User: The target is bacterial 7,8-dihydroneopterin aldolase.

Target sequence: MDRIVLKDMAFFARHGVLAEERERGGVFFVDVELECDLHPAGHSDDLADTVDYREVYRRVEAVLTGPPKQLLEALAEDVAHSLLRLAGVEAVRVEVRKPHADVGGPVAYAAVQVERRRTARVGPSAV

Starting minibinder: SVAQIKRFIARNEKVLAYIERKVAKLEANLGTEHNRRRLKLYRKLRRQTRKVLRDLRAKLARAQ

A model of the two together, with the target as the first chain:
């Protein structure tokens, strides 16, 4: 399946369960993979026939630098839903990494991965 | 706790090292507006991470 991939997007933000985490902040890393058909753009060489990765970045940035969340799960969910609204995106995989997570022992980071798919529409509610 | 503060410092030091490598690579290759914009973004992340480390190190000093 064709995919667009953006890896290691970095954002300073104040997400976390603990008030001290939110006050201090830290850098979060995000990877996204977008399932979409790349044949049209591969033949036309026209940006209009693909998903613009600059818009992908902007949508991820808006979530990560927007209202604070307690959970990585909520961040990943919001990123996935925002990206699924892009035309041509059939599914997304999102990973959010928190290198500053304290899990009681040595880890490289804590992370959440979600995969979400555009739901099929059978009525006039889809736009 | 002192142990938690030390762990937060170590994690942010790894993040800072990553950011500094990105800054150095971009400073060596400033030929495009794309790279100049990326450099500004990473320099901001560097400043923010340095502040986090200063605050954590001050907290550690008070706790010991």

Model: Every structure and outcome here is a computed prediction, with no binding measured.

User: In the binder's first helix, Tyr18 rests on target Phe29 and Ile19 grazes target Val27. Were the binder to carry Y18R+I19A, how would it fare?

Model: Likely far worse than the starting design, which remains the current lead. No reliable bound arrangement emerges. Losing nonpolar contact around target Phe29 and Val27 may be responsible, but the two substitutions cannot be judged separately.

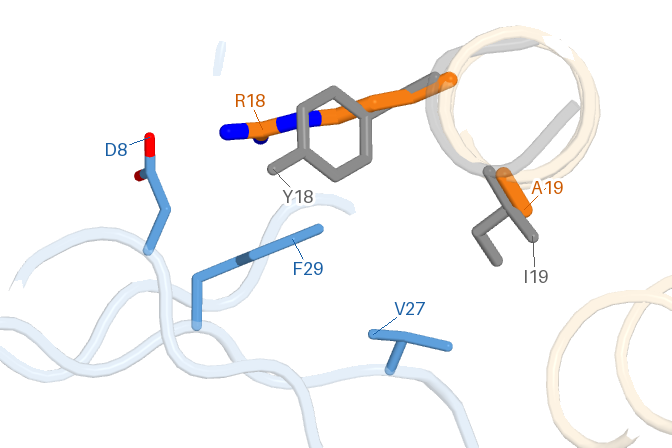
Y18R+I19A is overlaid on the earlier pose near target Asp8, Val27 and Phe29, with old side chains gray, new ones orange and target residues blue. Only one of the repeated predictions is pictured each time, with dashes for its possible hydrogen bonds; a bond that most other predictions lack is treated as absent in the text.

User: Leu41, in the binder's second helix, only brushes target Tyr57. Is predicted binding lost with L41K?

Model: No, predicted binding improves, and this candidate becomes the current lead. Binder Lys41 forms a salt bridge with target Glu61. Pairing with that acid probably contributes more than the leucine's marginal nonpolar contact.

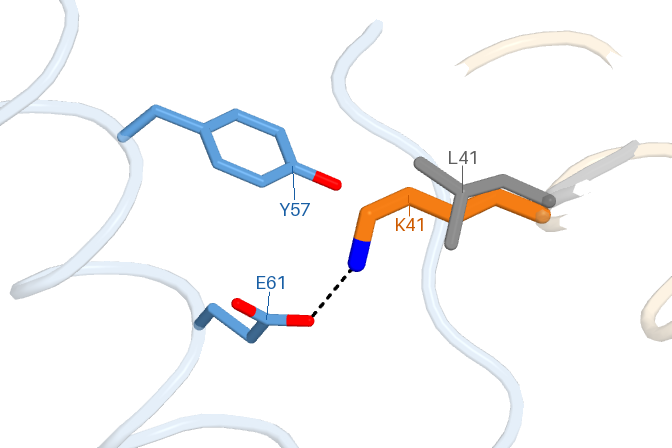
L41K is shown with target Tyr57 and Glu61.

User: Binder Arg7, in the first helix, makes a salt bridge with target Asp102. Could R7Y boost predicted affinity?

Model: No, binding is expected to stay level, so the lead keeps its arginine. The tyrosine gives up the bridge, lies against target Pro106 and hydrogen-bonds to the backbone of Val107. Binder Arg11 also shifts, exchanging its hydrogen bond to target Val107 for bonds to the Pro99 and Ala108 backbones. The gains and losses seem to cancel.

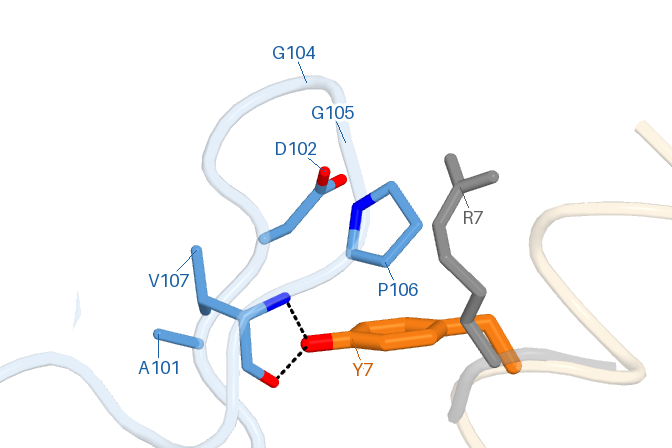
R7Y appears beside target Asp102, Pro106 and Val107.

User: Binder Arg11 lies against target Pro99, His100 and Val107 and hydrogen-bonds to the Gly105 and Val107 backbones. On the second helix, binder Gln48 meets target Phe12. Could R11K+Q48F weaken the interaction?

Model: Yes, it is predicted to weaken greatly, and the lead stands. The binder has no dependable placement on the target. Lysine cannot reproduce arginine's spread of hydrogen bonds, and phenylalanine adds a rigid ring, so either could be at fault.

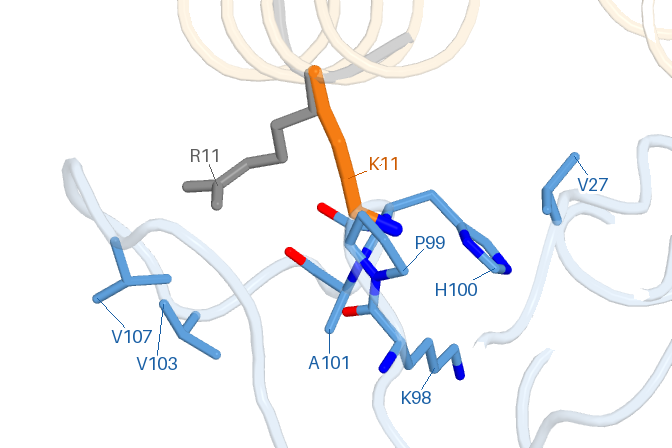
R11K is overlaid on the earlier pose near target Pro99, His100 and Val107.

User: Were R11W alone to replace that arginine and its contacts with the target loop, how would the binder compare with the current lead?

Model: Likely worse, so it is not kept. The tryptophan contacts target Phe29, Lys98, Pro99 and Tyr109, but the backbone hydrogen bonds disappear. Binder Gln4 and Phe8 lose target Asp102, with Phe8 moving to target His100, and binder Val15 loses target Pro99. The large ring appears to make its contacts at its neighbors' expense.

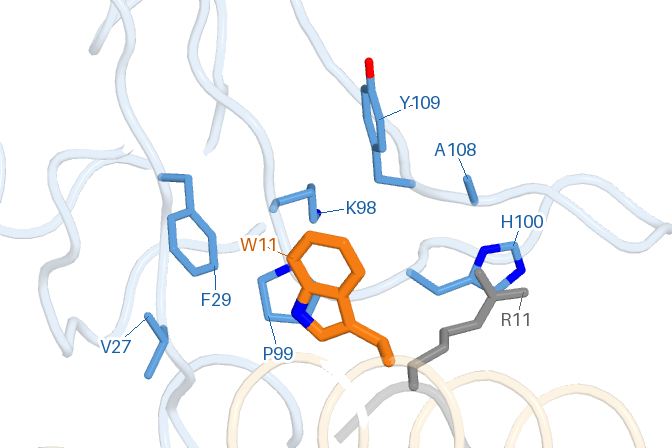
R11W is shown among target Phe29, Lys98, Pro99 and Tyr109.

User: Binder Gln4, early in the first helix, hydrogen-bonds to target Asp102, while binder Arg11 still holds the loop from Pro99 to Val107. Is predicted binding lost with Q4S+R11A?

Model: No, the prediction is a gain, and both substitutions enter the current lead. Binder Ser4 only skims target Asp102, and binder Ala11 hardly reaches target Pro99 and His100. These sparser contacts do not explain the improvement. Smaller side chains may let the helix settle more comfortably against the loop, though neither can take the credit alone.

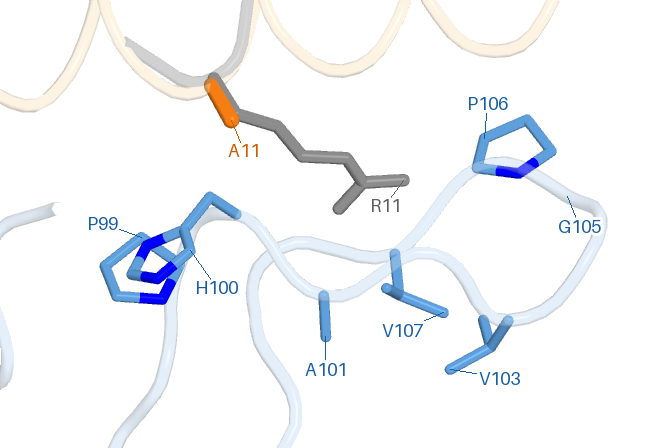
R11A is shown facing target Pro99, His100, Gly105 and Val107.

User: Binder Gln48 still sits against target Phe12. Could Q48F by itself boost predicted affinity?

Model: No, it is expected to reduce binding sharply, so glutamine stays. The new ring also lies against target Phe12, leaving no obvious explanation in the contacts. It may be too bulky or rigid here: an aromatic residue on the target does not necessarily call for an aromatic partner.

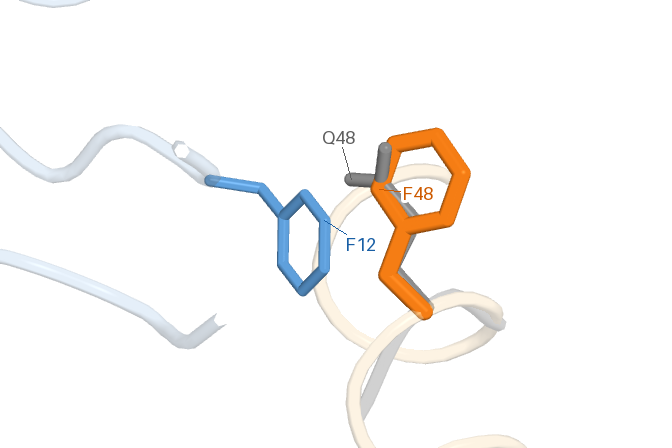
Q48F is shown next to target Phe12.

User: Binder Leu45 covers target Ala10, Phe11 and Phe12, one helical turn from binder Gln48 and its contact with Phe12. How would a candidate carrying L45F+Q48V fare?

Model: Likely far worse than the current lead, and neither substitution is kept. The prediction finds no trustworthy docking position. Phenylalanine may overfill the leucine's place on the target strand, while valine is shorter than glutamine and less suited to a helix. Their individual effects are unresolved.

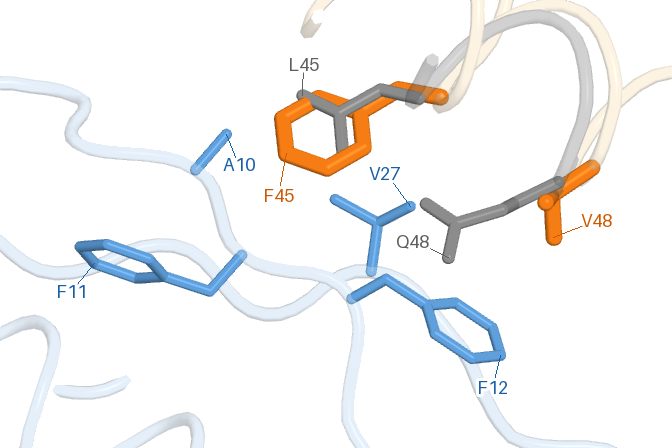
L45F+Q48V is shown with target Ala10, Phe11, Phe12 and Val27.

User: Binder Ala11 has only faint contact with target Pro99 and His100. Is predicted binding lost with A11W?

Model: Yes, predicted binding declines steeply, and alanine stays. The tryptophan presses on target Pro99 and Tyr109, and binder Phe8 picks up target His100, but binder Val15 again loses target Pro99. This single substitution suggests that bulk here disturbs how the first helix sits.

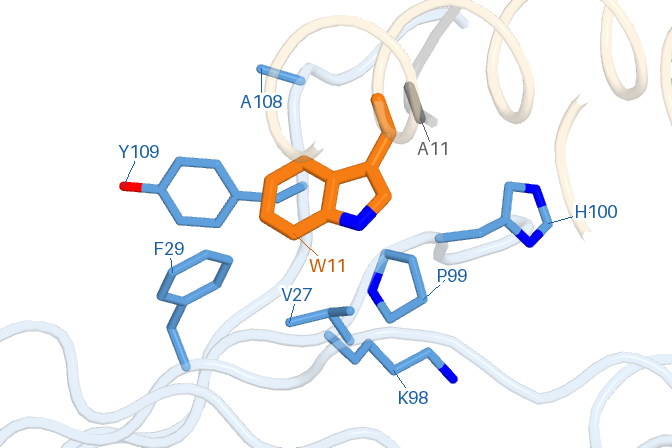
A11W appears among target Phe29, Pro99, His100 and Tyr109.

User: On the binder's first helix, Lys14 has no lasting target contact, and Tyr18 rests on target Phe29. Could K14R+Y18K boost predicted affinity?

Model: Yes, it is expected to boost binding, making this the current lead. Binder Arg14 hydrogen-bonds to the backbone of target Val107. Binder Lys18 keeps the Phe29 contact and forms a salt bridge with target Asp8, as does binder Lys22. Lysine's hydrocarbon stem and charged tip plausibly suit a ring beside an acid, despite the positive target Arg97 nearby. Either substitution or both may supply the gain.

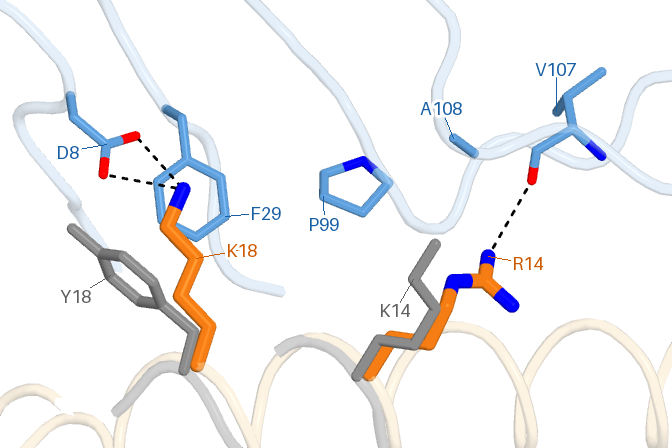
K14R+Y18K is shown with target Asp8, Phe29 and Val107.

User: Binder Phe8, in the first helix, leans on target Arg24 and Asp102. Could F8Q weaken the interaction?

Model: Unlikely; it is predicted to strengthen it, and F8Q joins the current lead. The glutamine makes only glancing contact with target Arg24, His100 and Asp102, so no new bond accounts for the gain. A flexible polar side chain may suit these charged surroundings better than a hydrophobic ring.

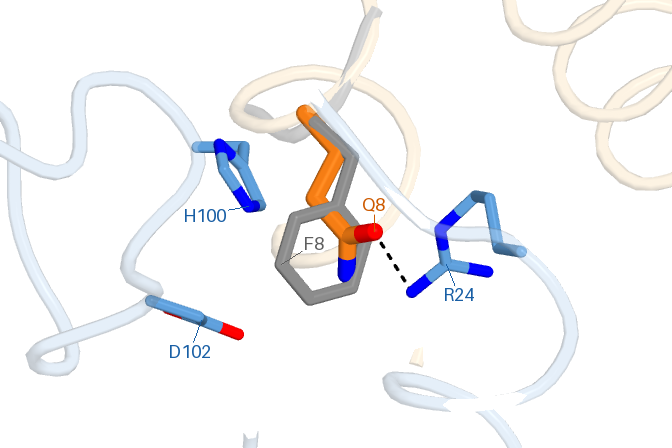
F8Q is shown near target Arg24, His100 and Asp102.

User: Binder Ile19 just grazes target Val27. Were the binder to carry I19T, how would it fare?

Model: Likely worse than the current lead, which keeps isoleucine. The threonine makes no consistent target contact, and the salt bridge from binder Lys22 to target Asp8 disappears. Isoleucine may help position this stretch of helix despite touching so little of the target.

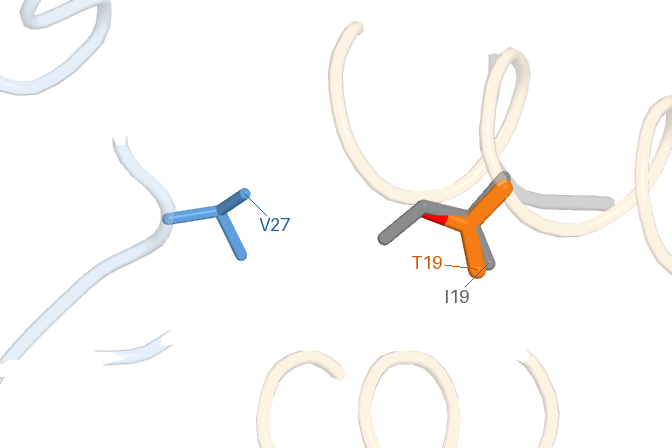
I19T is shown beside target Val27.

User: Binder Arg7 pairs with target Asp102 and lies along Gly104 and Gly105. Is predicted binding lost with R7L?

Model: No, it is preserved in the prediction, and the lead is unchanged. The leucine rests on target Gly105 and Pro106. As with tyrosine, packing against the loop seems to compensate for the missing salt bridge.

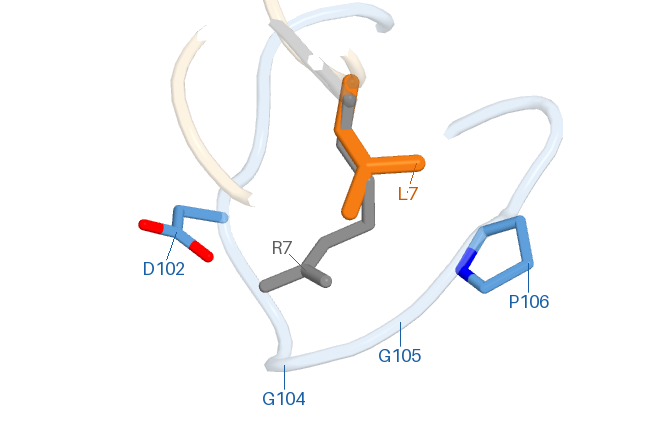
R7L appears alongside target Asp102, Gly104, Gly105 and Pro106.

User: In the binder's first helix, Asn12 brushes target His100 and Arg14 hydrogen-bonds to the backbone of target Val107. Could N12V+R14V boost predicted affinity?

Model: No, it is expected to reduce binding greatly, so both are dropped. No convincing complex is predicted. A valine side chain cannot make the arginine's hydrogen bond, and two beta-branched residues may destabilize the helix, but this candidate cannot distinguish those causes.

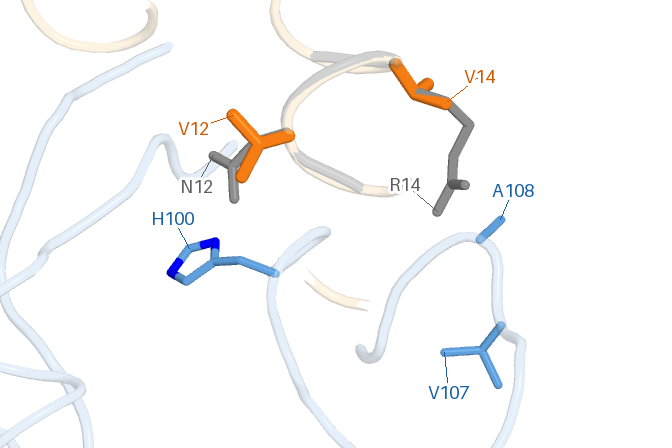
N12V+R14V is overlaid on the earlier pose near target His100, Val107 and Ala108.

User: Could A11Y, replacing the binder alanine that skims target Pro99 and His100, weaken the interaction?

Model: Yes, the predicted weakening is large, and alanine remains. The tyrosine contacts both residues more fully, but binder Val15 loses target Pro99 and binder Lys22 loses its bridge to target Asp8. Like tryptophan, it probably nudges the helix out of place.

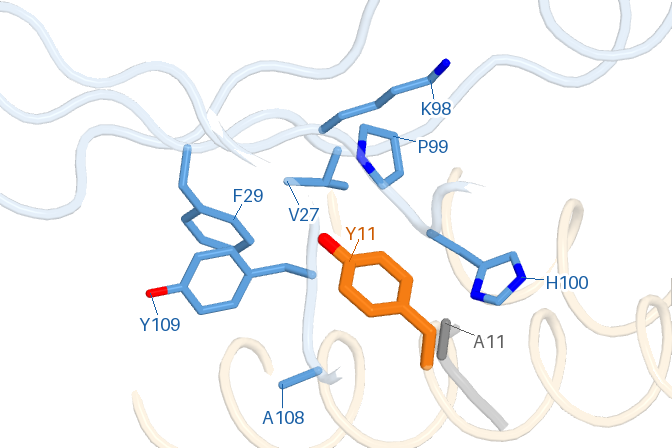
A11Y is shown among target Phe29, Pro99, His100 and Tyr109.

User: Were that lightly touching alanine changed by A11T instead, how would the binder fare?

Model: Likely on par with the current lead, so it is not adopted. The threonine nestles against target Pro99 and His100, and binder Lys41 gains contact with target Tyr57. There seems to be room for a modest side chain, with no clear benefit from filling it.

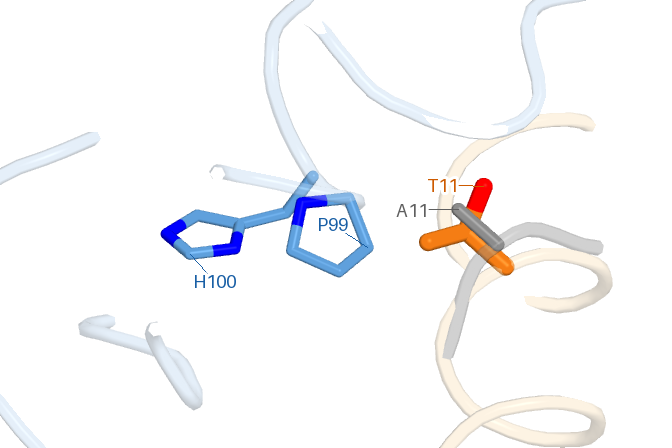
A11T is shown with target Pro99 and His100.

User: Binder Ala11 still skims target Pro99 and His100, while binder Val23, further along the helix, has no stable target contact. Is predicted binding lost with A11R+V23I?

Model: Yes, predicted binding declines, and the lead stands. The arginine contacts target His100 and hydrogen-bonds to the Ala101 and Gly105 backbones, while the isoleucine finds no steady partner. However, binder Arg7 loses its bridge to target Asp102, and binder Val15 loses target Phe29. Crowding at position 11 would fit the other candidates, though V23I may contribute.

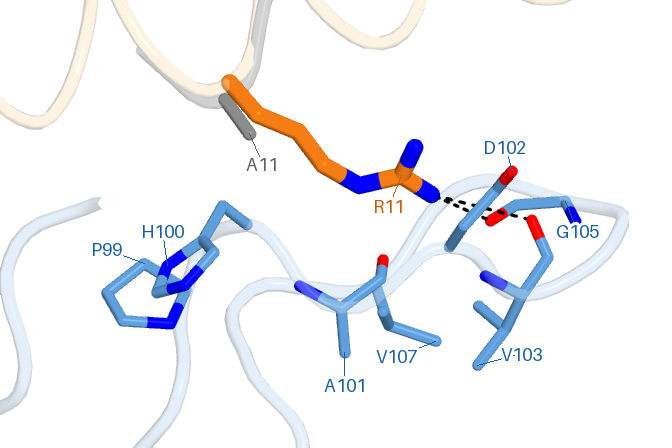
A11R appears beside target His100, Ala101, Asp102 and Gly105.

User: Binder Ser4 now hydrogen-bonds to target Asp102, and Lys40, in the binder's second helix, has no regular target partner. Could S4A+K40P boost predicted affinity?

Model: No, binding is expected to stay level, and neither is carried forward. The alanine only brushes target Asp102, and the proline has no lasting target contact. The serine's hydrogen bond may be dispensable. Proline usually disrupts helices, and the contacts do not explain why it is tolerated here.

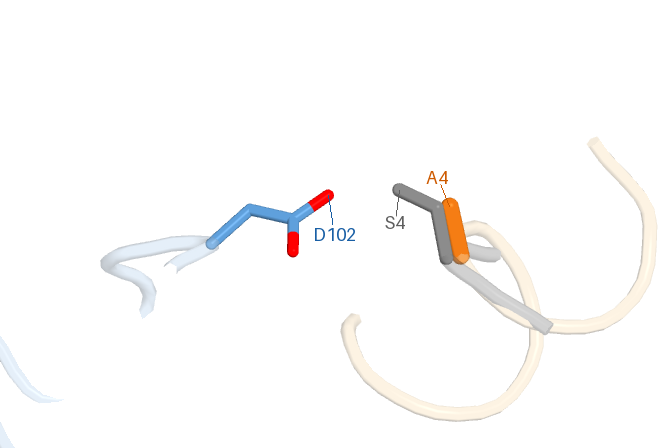
S4A is shown next to target Asp102.

User: Which design comes out best overall?

Model: The current lead, carrying Q4S+F8Q+R11A+K14R+Y18K+L41K, is predicted to bind far better than the start, with a confidently modelled interface.

Its sequence: SVASIKRQIAANERVLAKIERKVAKLEANLGTEHNRRRLKKYRKLRRQTRKVLRDLRAKLARAQ

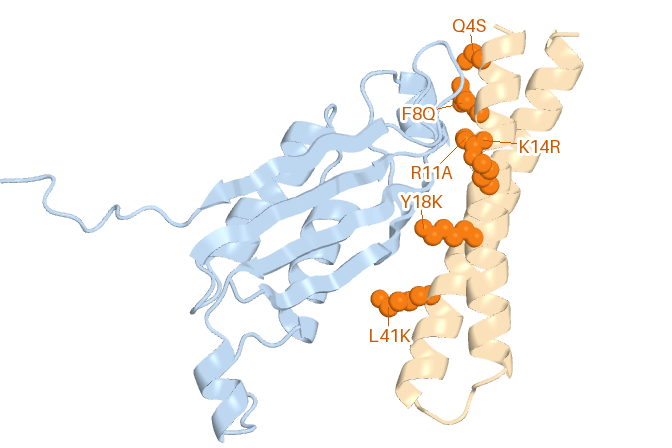
The final complex shows the target in pale blue and the binder in pale orange, with side chains that differ from the start as orange spheres.

User: What does this target want from a binder?

Model: The predictions favor a mostly nonpolar center with charge pairs around it. Binder Val15 covers target Val27, Phe29 and Pro99, while binder Leu45, Gln48 and Val52 gather around target Phe12, and binder Leu56 meets target Arg24. Binder lysines reach the target's acids: Lys18 and Lys22 to Asp8, Lys41 to Glu61, and Lys59 to Glu20. Positions 15, 22, 52, 56 and 59 are never substituted, so their roles rest on modelled contacts.

Along the target loop, the predictions favor a small alanine or threonine at binder position 11 and glutamine over phenylalanine at 8. Arginine at 14 reaches the loop's backbone, though its benefit appears only together with lysine at 18. Position 7 accepts arginine, tyrosine or leucine.

They disfavor large side chains at binder position 11, especially aromatic ones, along with phenylalanine at 48 and threonine in place of isoleucine at 19. The pairs Y18R+I19A, L45F+Q48V and N12V+R14V are also predicted to do badly. Extra contact at one position seems a poor trade when it costs the neighboring residues theirs.